# Shaping a nanobody against an antibiotic biosynthesis monooxygenase

The nanobody studied here covers a surface where helices lie beside β-strands on an antibiotic biosynthesis monooxygenase from the Terrabacteria group. Aromatic and aliphatic side chains share this surface with polar and charged ones.

Target sequence: MGFRRAPLNDLYTHGRWVVKEGAQEKLRAAWQEFAEWTSENVPGAIPGQARLLEDLDDPRVFYSFGPWESLEAIAAWRANPGFQERIGRIREVLDSVETHTLRTVVAR

Starting nanobody: QVQLVESGGGLVRTGGSLRLSCAASGSSFSLEDMKWYRQAPGLQREWIATISMIGEAEYASSVEGRFTGSRENEETVYLYLNNLEPEDTAVYYCEVYDVFFDKTYWGQGTQVTVSS

Co-folded model of the target and the binder:
Amino acid sequence: MGFRRAPLNDLYTHGRWVVKEGAQEKLRAAWQEFAEWTSENVPGAIPGQARLLEDLDDPRVFYSFGPWESLEAIAAWRANPGFQERIGRIREVLDSVETHTLRTVVAR
Amino acid sequence: QVQLVESGGGLVRTGGSLRLSCAASGSSFSLEDMKWYRQAPGLQREWIATISMIGEAEYASSVEGRFTGSRENEETVYLYLNNLEPEDTAVYYCEVYDVFFDKTYWGQGTQVTVSS
């Protein structure tokens, strides 16, 4: 009965966020609000599993990933007016961001 | 930064066909809608097609039925130009809007010339 692994997600959005000096808390707060809004307002976001991780080797770098049910859900997320509003606020505290859309190819 | 490179243009006779491609690259590129525009001499740049991130295509009425867009992968789209007319002579550009930086990127364009 412990035979099942945790549910495996197929699709992820991923970001590498480089904050402006001293803006770590601002990014955390804005990203948290963005993730909560996403979970509540965007069909096909998988709730409770999005993560923002800090890079322990570089205090200005954060990594995020969030699982999704489908590419259609990701497209709807990016097209939502609420996305632009929140990304605009997050962008103000960044030096750069790099994003990817990823599919699981190995899971254990 | 996103970098876009168009290719596949050339000289073709009326009624001929070409395949254009647009390849995206860059440290911030992710799966996005990719759009085709064209600009004939002396005219404004004209939207002609959008290939969505999920591979669906929309077309301007001026080219619908003659042009077909498709997505090869996350970075590459094609535009098939069929039944070309002299009025299709233009520089063809691809365009990506980066939603994270609210920034539009253009390629340098590829020339299509349709002779009588």
């Amino acid at each position: 009965m412990g035979f099942r692994r945790a549910p495996l997600n197929d699709l992820y959005t991923h970001g590498r966020w480089v904050v402006k000096e001293g803006a770590q808390e601002k990014l955390r707060a804005a990203w948290q609000e963005f993730a909560e809004w996403t979970s509540e307002n965007v069909p096909g976001a998988i709730p409770g599993q999005a993560r923002l991780l800090e890079d322990l080797d570089d205090p200005r770098v954060f990594y995020s990933f969030g699982p999704w049910e489908s590419l259609e859900a990701i497209a709807a997320w990016r097209a939502n007016p609420g996305f632009q509003e929140r990304i605009g606020r997050i962008r103000e505290v960044l030096d750069s961001v790099e994003t990817h859309t990823l599919r699981t190819v190995v899971a254990r | 930064q996103v970098q876009l490179v168009e290719s596949g243009g050339g000289l073709v006779r009326t009624g001929g066909s070409l395949r254009l491609s647009c390849a995206a690259s860059g440290s911030s590129f992710s799966l996005e809608d990719m759009k085709w525009y064209r600009q004939a001499p002396g005219l404004q740049r004209e939207w002609i097609a959008t290939i969505s991130m999920i591979g669906e295509a929309e077309y301007a009425s001026s080219v619908e039925g003659r042009f077909t867009g498709s997505r090869e992968n996350e970075e590459t789209v094609y535009l098939y130009l069929n039944n070309l007319e002299p009025e299709d002579t233009a520089v063809y550009y691809c365009e990506v809007y980066d939603v994270f930086f609210d920034k539009t990127y253009w390629g340098q364009g590829t020339q299509v010339t349709v002779s009588s």

Residues are numbered sequentially along each chain, without an antibody numbering scheme. At the start, S30 and L31 of the binder's CDR1 loop meet target T99, T101 and R78. In CDR2, M53 and I54 rest on the target helix bearing L71, E72, I74 and A75. In CDR3, V99, F100 and F101 span target helix residues such as F83 and R91 and strand residues such as W17 and V97.

Every structure, and every verdict on binding, comes from computation rather than measurement. Each trial makes a replacement in the best binder so far, called the incumbent, and is compared with it.

## Trial 1: L31→I

Binder L31 lies against target T101, and its backbone hydrogen-bonds to target R78. With isoleucine, predicted binding is essentially unchanged, and the incumbent stays. Both contacts persist, suggesting that a similar aliphatic side chain can serve despite its different branching.

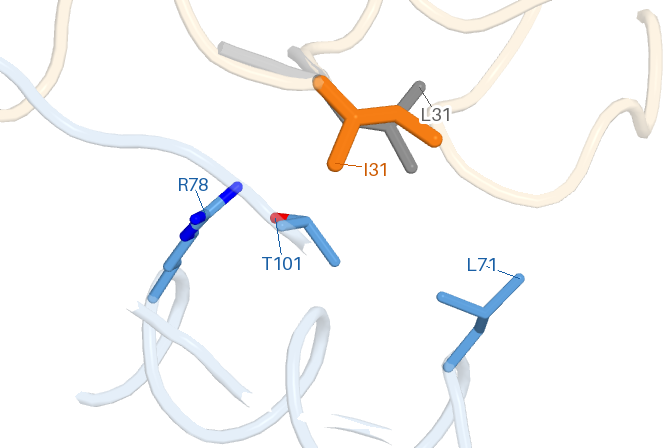
L31→I beside target L71, R78 and T101, with the old side chain gray, the new one orange and target residues blue. These views use one predicted model apiece and draw its polar contacts as dashes; the text goes by what most predictions agree on, which may be fewer bonds.

## Trial 2: F100→R

The ring of binder F100 sits among target W17, F83, I87 and T99, while its backbone bonds to target R91. Arginine makes predicted binding far weaker, so phenylalanine remains. The variant cannot be placed reliably on the target. Burying a charge in this largely nonpolar pocket is probably costly.

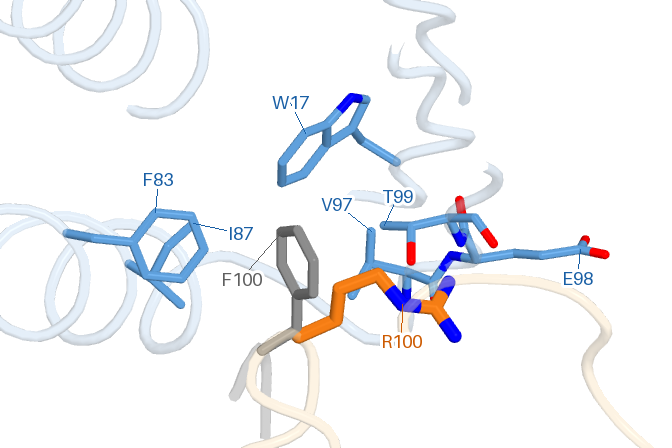
F100→R laid onto the earlier pose, with target W17, F83, I87 and T99.

## Trial 3: F101→M

Binder F101 contacts target R91 and V97. Methionine is predicted to boost binding, and this design becomes the incumbent.

The new side chain lies along target S96 and V97. Nearby, binder V99 switches its backbone hydrogen bond from target Q84 to R91, and binder D102 gains contact with that arginine. Exchanging a rigid ring for a flexible chain may let the whole loop settle more comfortably.

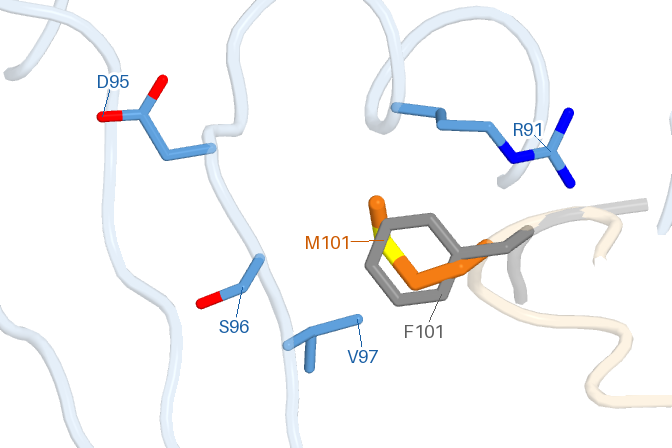
F101→M near target R91, D95, S96 and V97.

## Trial 4: S30→W

Binder S30 forms a hydrogen bond with target T99. Predicted affinity decreases sharply with tryptophan, which is discarded. No dependable bound arrangement emerges, perhaps because the indole is too bulky for the space beside the strand.

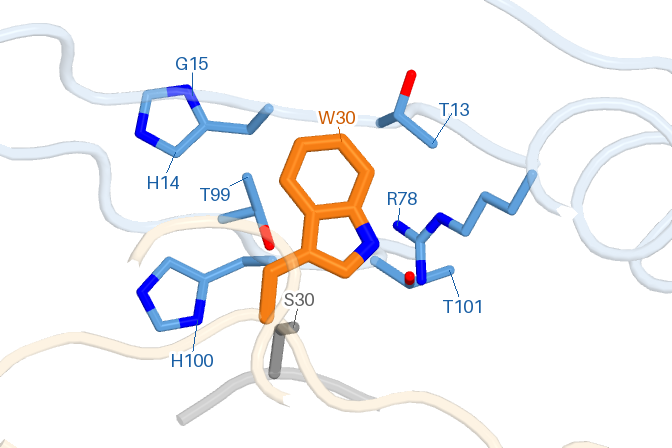
S30→W laid onto the earlier pose, with target R78, T99, H100 and T101.

## Trial 5: S30→D

The same serine, bonded to target T99, now becomes aspartate. Predicted affinity increases, and D30 joins M101 in the incumbent.

The aspartate forms a salt bridge with target R78, hydrogen-bonds to target T99 and T101, including the latter's backbone, and touches target H100. Binder L31 also gains contact with target L71, and binder F100 with target W77. A short carboxylate seems well suited to linking the helix's positive charge with the strand's hydrogen-bond donors.

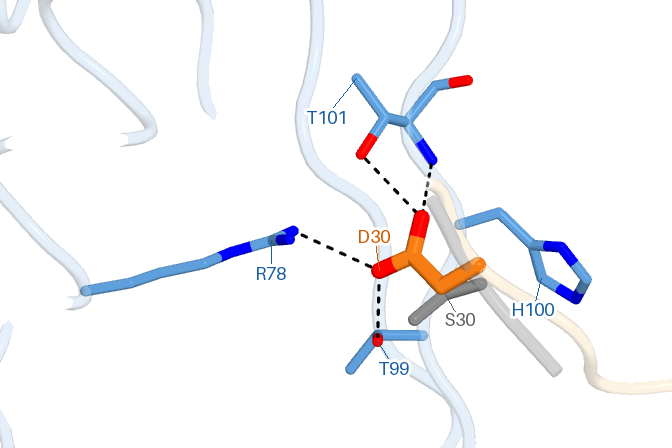
S30→D among target R78, T99, H100 and T101.

## Trial 6: D102→W

Binder D102 rests against target R91. Tryptophan is predicted to diminish binding greatly, and aspartate stays. The variant's placement is too uncertain to reveal a cause, though added bulk and the loss of negative charge beside an arginine are both plausible.

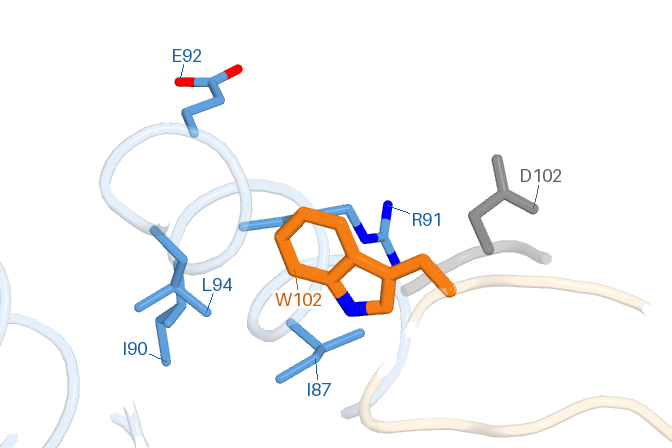
D102→W laid onto the earlier pose, with target I87, I90, R91 and E92.

## Trial 7: L31→E

Binder L31 now touches target L71 and T101 and retains its backbone bond to target R78. With glutamate, predicted binding is much weaker, so leucine is kept.

The glutamate makes a salt bridge to target R78 and hydrogen bonds along target T99 to T101. However, binder D30 loses its own salt bridge and its bond to target T99, and the contact with target L71 disappears. The neighboring acids appear to compete for one polar site, so the new bonds come at the expense of existing ones.

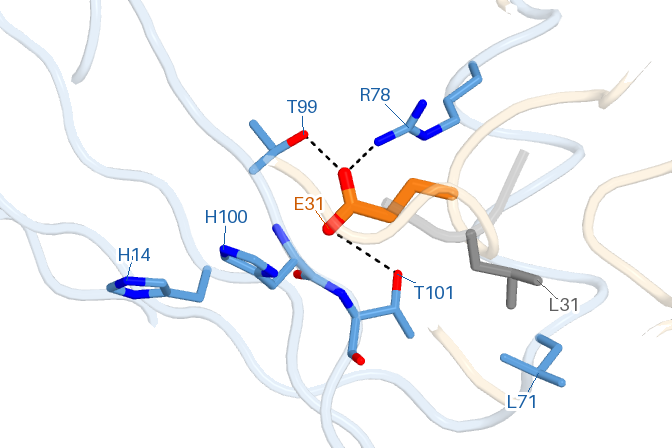
L31→E with target L71, R78, T99, H100 and T101.

## Trial 8: M101→N

Binder M101 lies along target S96 and V97. Asparagine leaves predicted affinity about level, and methionine remains. A hydrogen bond to the backbone of target V97 takes the place of the packing, apparently an even trade.

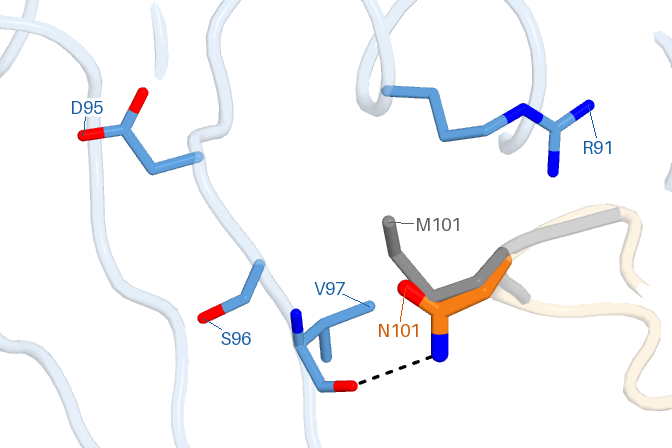
M101→N near target R91, D95, S96 and V97.

## Trial 9: D30→N

Binder D30 pairs with target R78 and bonds to target T99 and T101. Predicted binding is weaker with asparagine, and the incumbent stands. The amide preserves the hydrogen bonds and packing but lacks the salt bridge. Because the two side chains are so alike in shape, this suggests that the charge itself contributes.

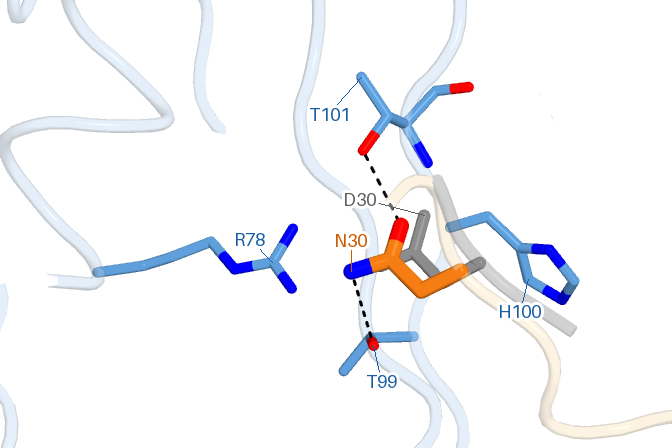
D30→N among target R78, T99, H100 and T101.

## Trial 10: I54→N

In CDR2, binder I54 leans on target L71 and E72. Asparagine causes a large decrease in predicted affinity and is not adopted. The nanobody takes a different pose, in which N54 has no consistent partner. Nonpolar contact with this helix may help fix the binder's orientation.

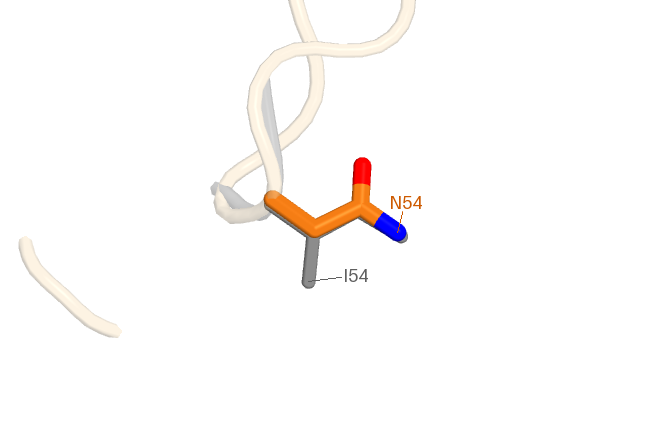
I54→N, with the old binder laid onto the new pose and no target residues drawn.

## Trial 11: E32→W

In CDR1, binder E32 forms a salt bridge with target R78. Predicted binding is stronger with tryptophan, which is carried forward alongside D30 and M101.

W32 only grazes target R78, and binder S28 loses its packing against target E98, so the contacts do not explain the gain. Removing a negative charge near binder D30 might help, but this is conjecture.

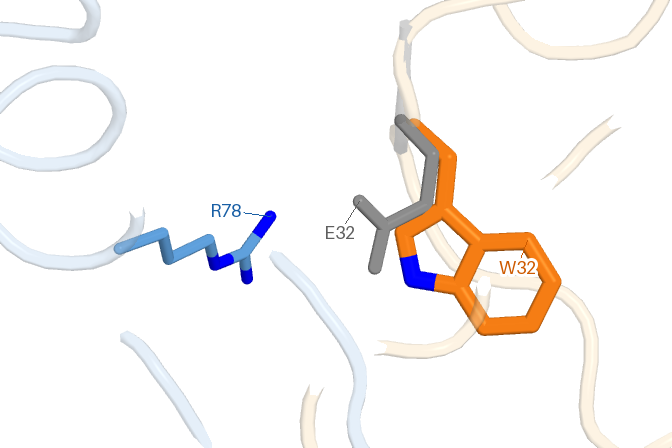
E32→W beside target R78.

## Trial 12: D102→W

Binder D102, still against target R91, is replaced by tryptophan in the incumbent that carries W32. Predicted affinity decreases, and aspartate is retained.

This time the tryptophan can be placed: it hydrogen-bonds to target Q84 and touches target G88 and R91. Binder V99 and F100, however, both lose their backbone bonds to that arginine. Accommodating the large ring probably disturbs the loop's hold.

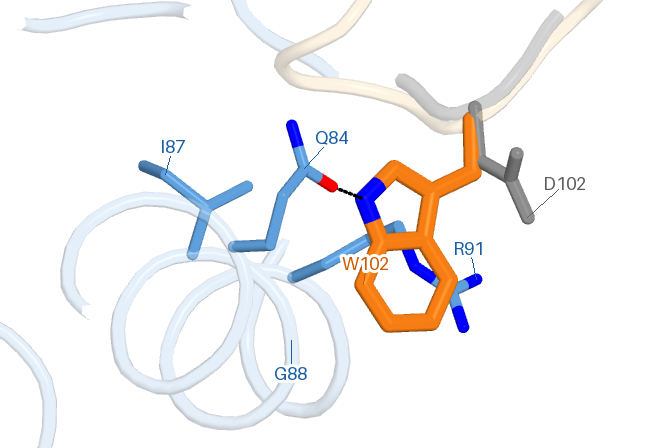
D102→W with target Q84, I87, G88 and R91.

## Trial 13: V99→P

Binder V99 contacts target R78 and F83, with a backbone bond to target R91. Proline has little effect on predicted binding, so valine stays. P99 keeps the F83 contact and the backbone bond, while contact with target R78 passes to binder M53. The loop seems to tolerate proline's constrained backbone.

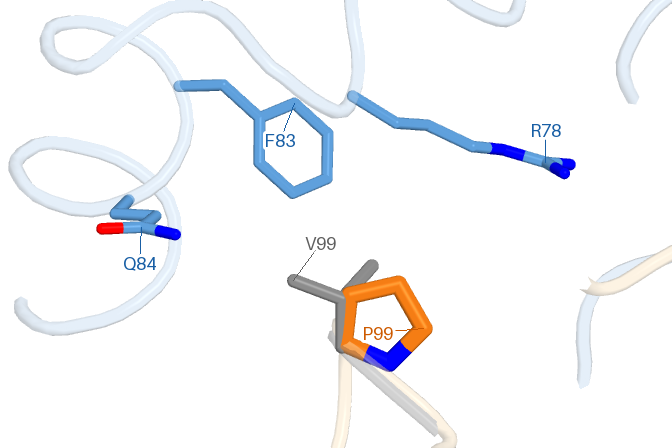
V99→P near target R78, F83 and Q84.

## Trial 14: S28→G

Binder S28 only brushes target E98 and T99. Predicted affinity holds roughly steady with glycine, and the incumbent is unchanged. Glycine makes equally faint contact, suggesting that the serine side chain contributes little here.

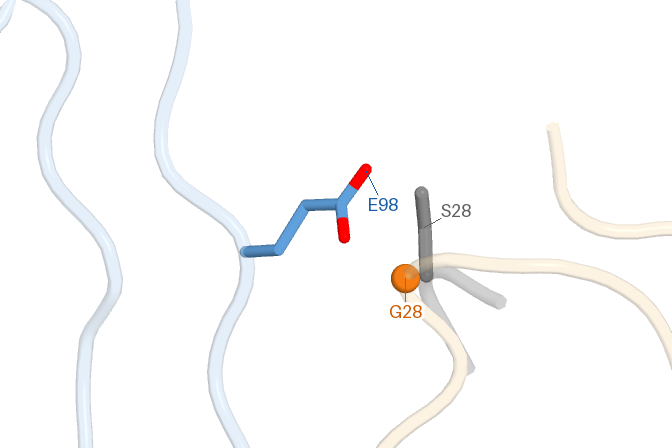
S28→G beside target E98.

## Trial 15: L31→D

Aspartate replaces binder L31, which touches target L71 and T101 and bonds through its backbone to target R78. The replacement is predicted to diminish binding severely and is dropped. D31 scarcely reaches target R78 and T101. Together with the isoleucine and glutamate results, this points to a preference for aliphatic side chains over acids.

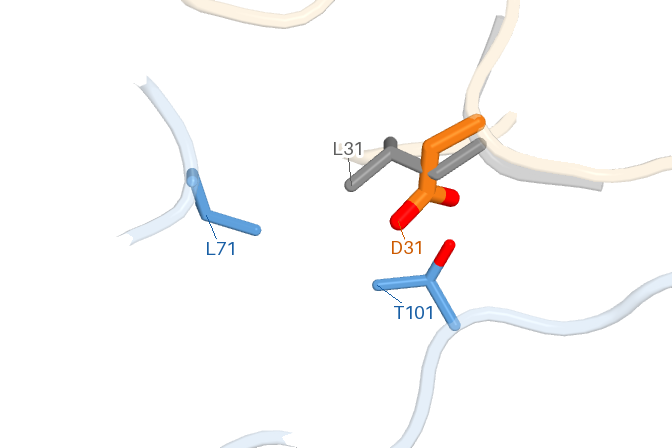
L31→D near target L71 and T101.

## Trial 16: D30→L

Binder D30 links target R78 with T99, H100 and T101 on the target strand. With leucine, predicted binding is far weaker, and aspartate stays. L30 makes no lasting contact, binder L31 loses target L71, and binder F100 loses target W77. Leucine branches like aspartate, but its side chain cannot form hydrogen bonds or a salt bridge, which likely accounts for the loss.

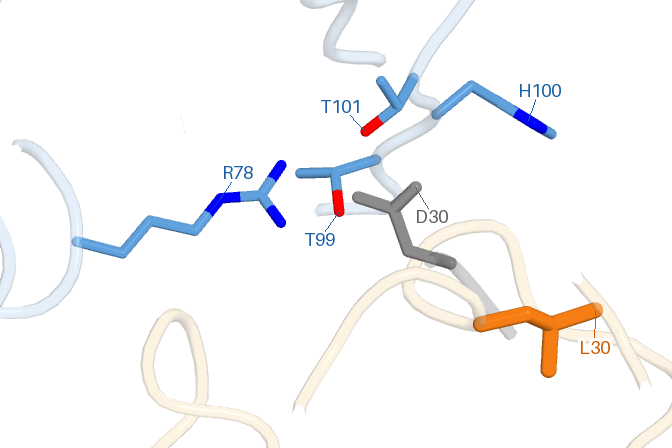
D30→L with target R78, T99, H100 and T101.

## Trial 17: D30→A

Alanine replaces binder D30, the partner of target R78, T99, H100 and T101. Predicted affinity decreases steeply, leaving the incumbent in place. A30 has no stable contact, and binder L31 loses its backbone bond to target R78. Small size alone appears insufficient without a polar group.

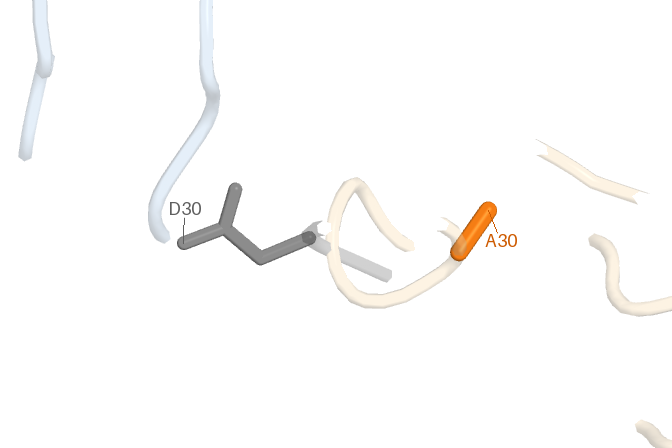
D30→A, with the old binder laid onto the new pose and no target residues drawn.

## The resulting design and the target's preferences

The best design carries S30→D/E32→W/F101→M. Its predicted binding is far stronger than that of the starting nanobody, and its interface is modelled with confidence.

Final sequence: QVQLVESGGGLVRTGGSLRLSCAASGSSFDLWDMKWYRQAPGLQREWIATISMIGEAEYASSVEGRFTGSRENEETVYLYLNNLEPEDTAVYYCEVYDVFMDKTYWGQGTQVTVSS

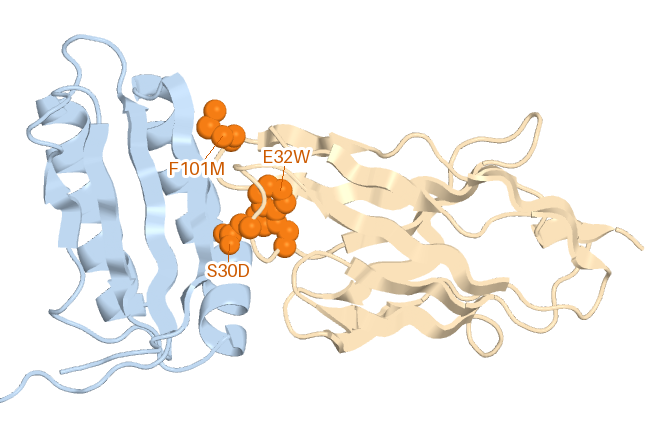
The whole final complex, with the target pale blue, the binder pale orange and the side chains of S30→D/E32→W/F101→M as orange spheres.

The predictions favor a binder that combines a polar anchor with nonpolar packing. The anchor is aspartate at binder position 30, joining target R78 to target T99 and T101. The packing comes from leucine or isoleucine at binder position 31, binder I54 on target L71 and E72, and binder F100 among target W17, W77, F83 and I87. Binder M53 also lies on the helix, although no trial tests it.

Around this core, the predictions favor tryptophan over glutamate at binder position 32, for unclear reasons, and methionine or asparagine at 101. They also favor keeping D102, with the CDR3 backbone bonded to target R91. Binder positions 28 and 99 tolerate glycine and proline, respectively.

The binder replacements that the predictions advise against are a nonpolar residue at 30, an acid at 31, asparagine at 54, arginine at 100 and tryptophan at 102.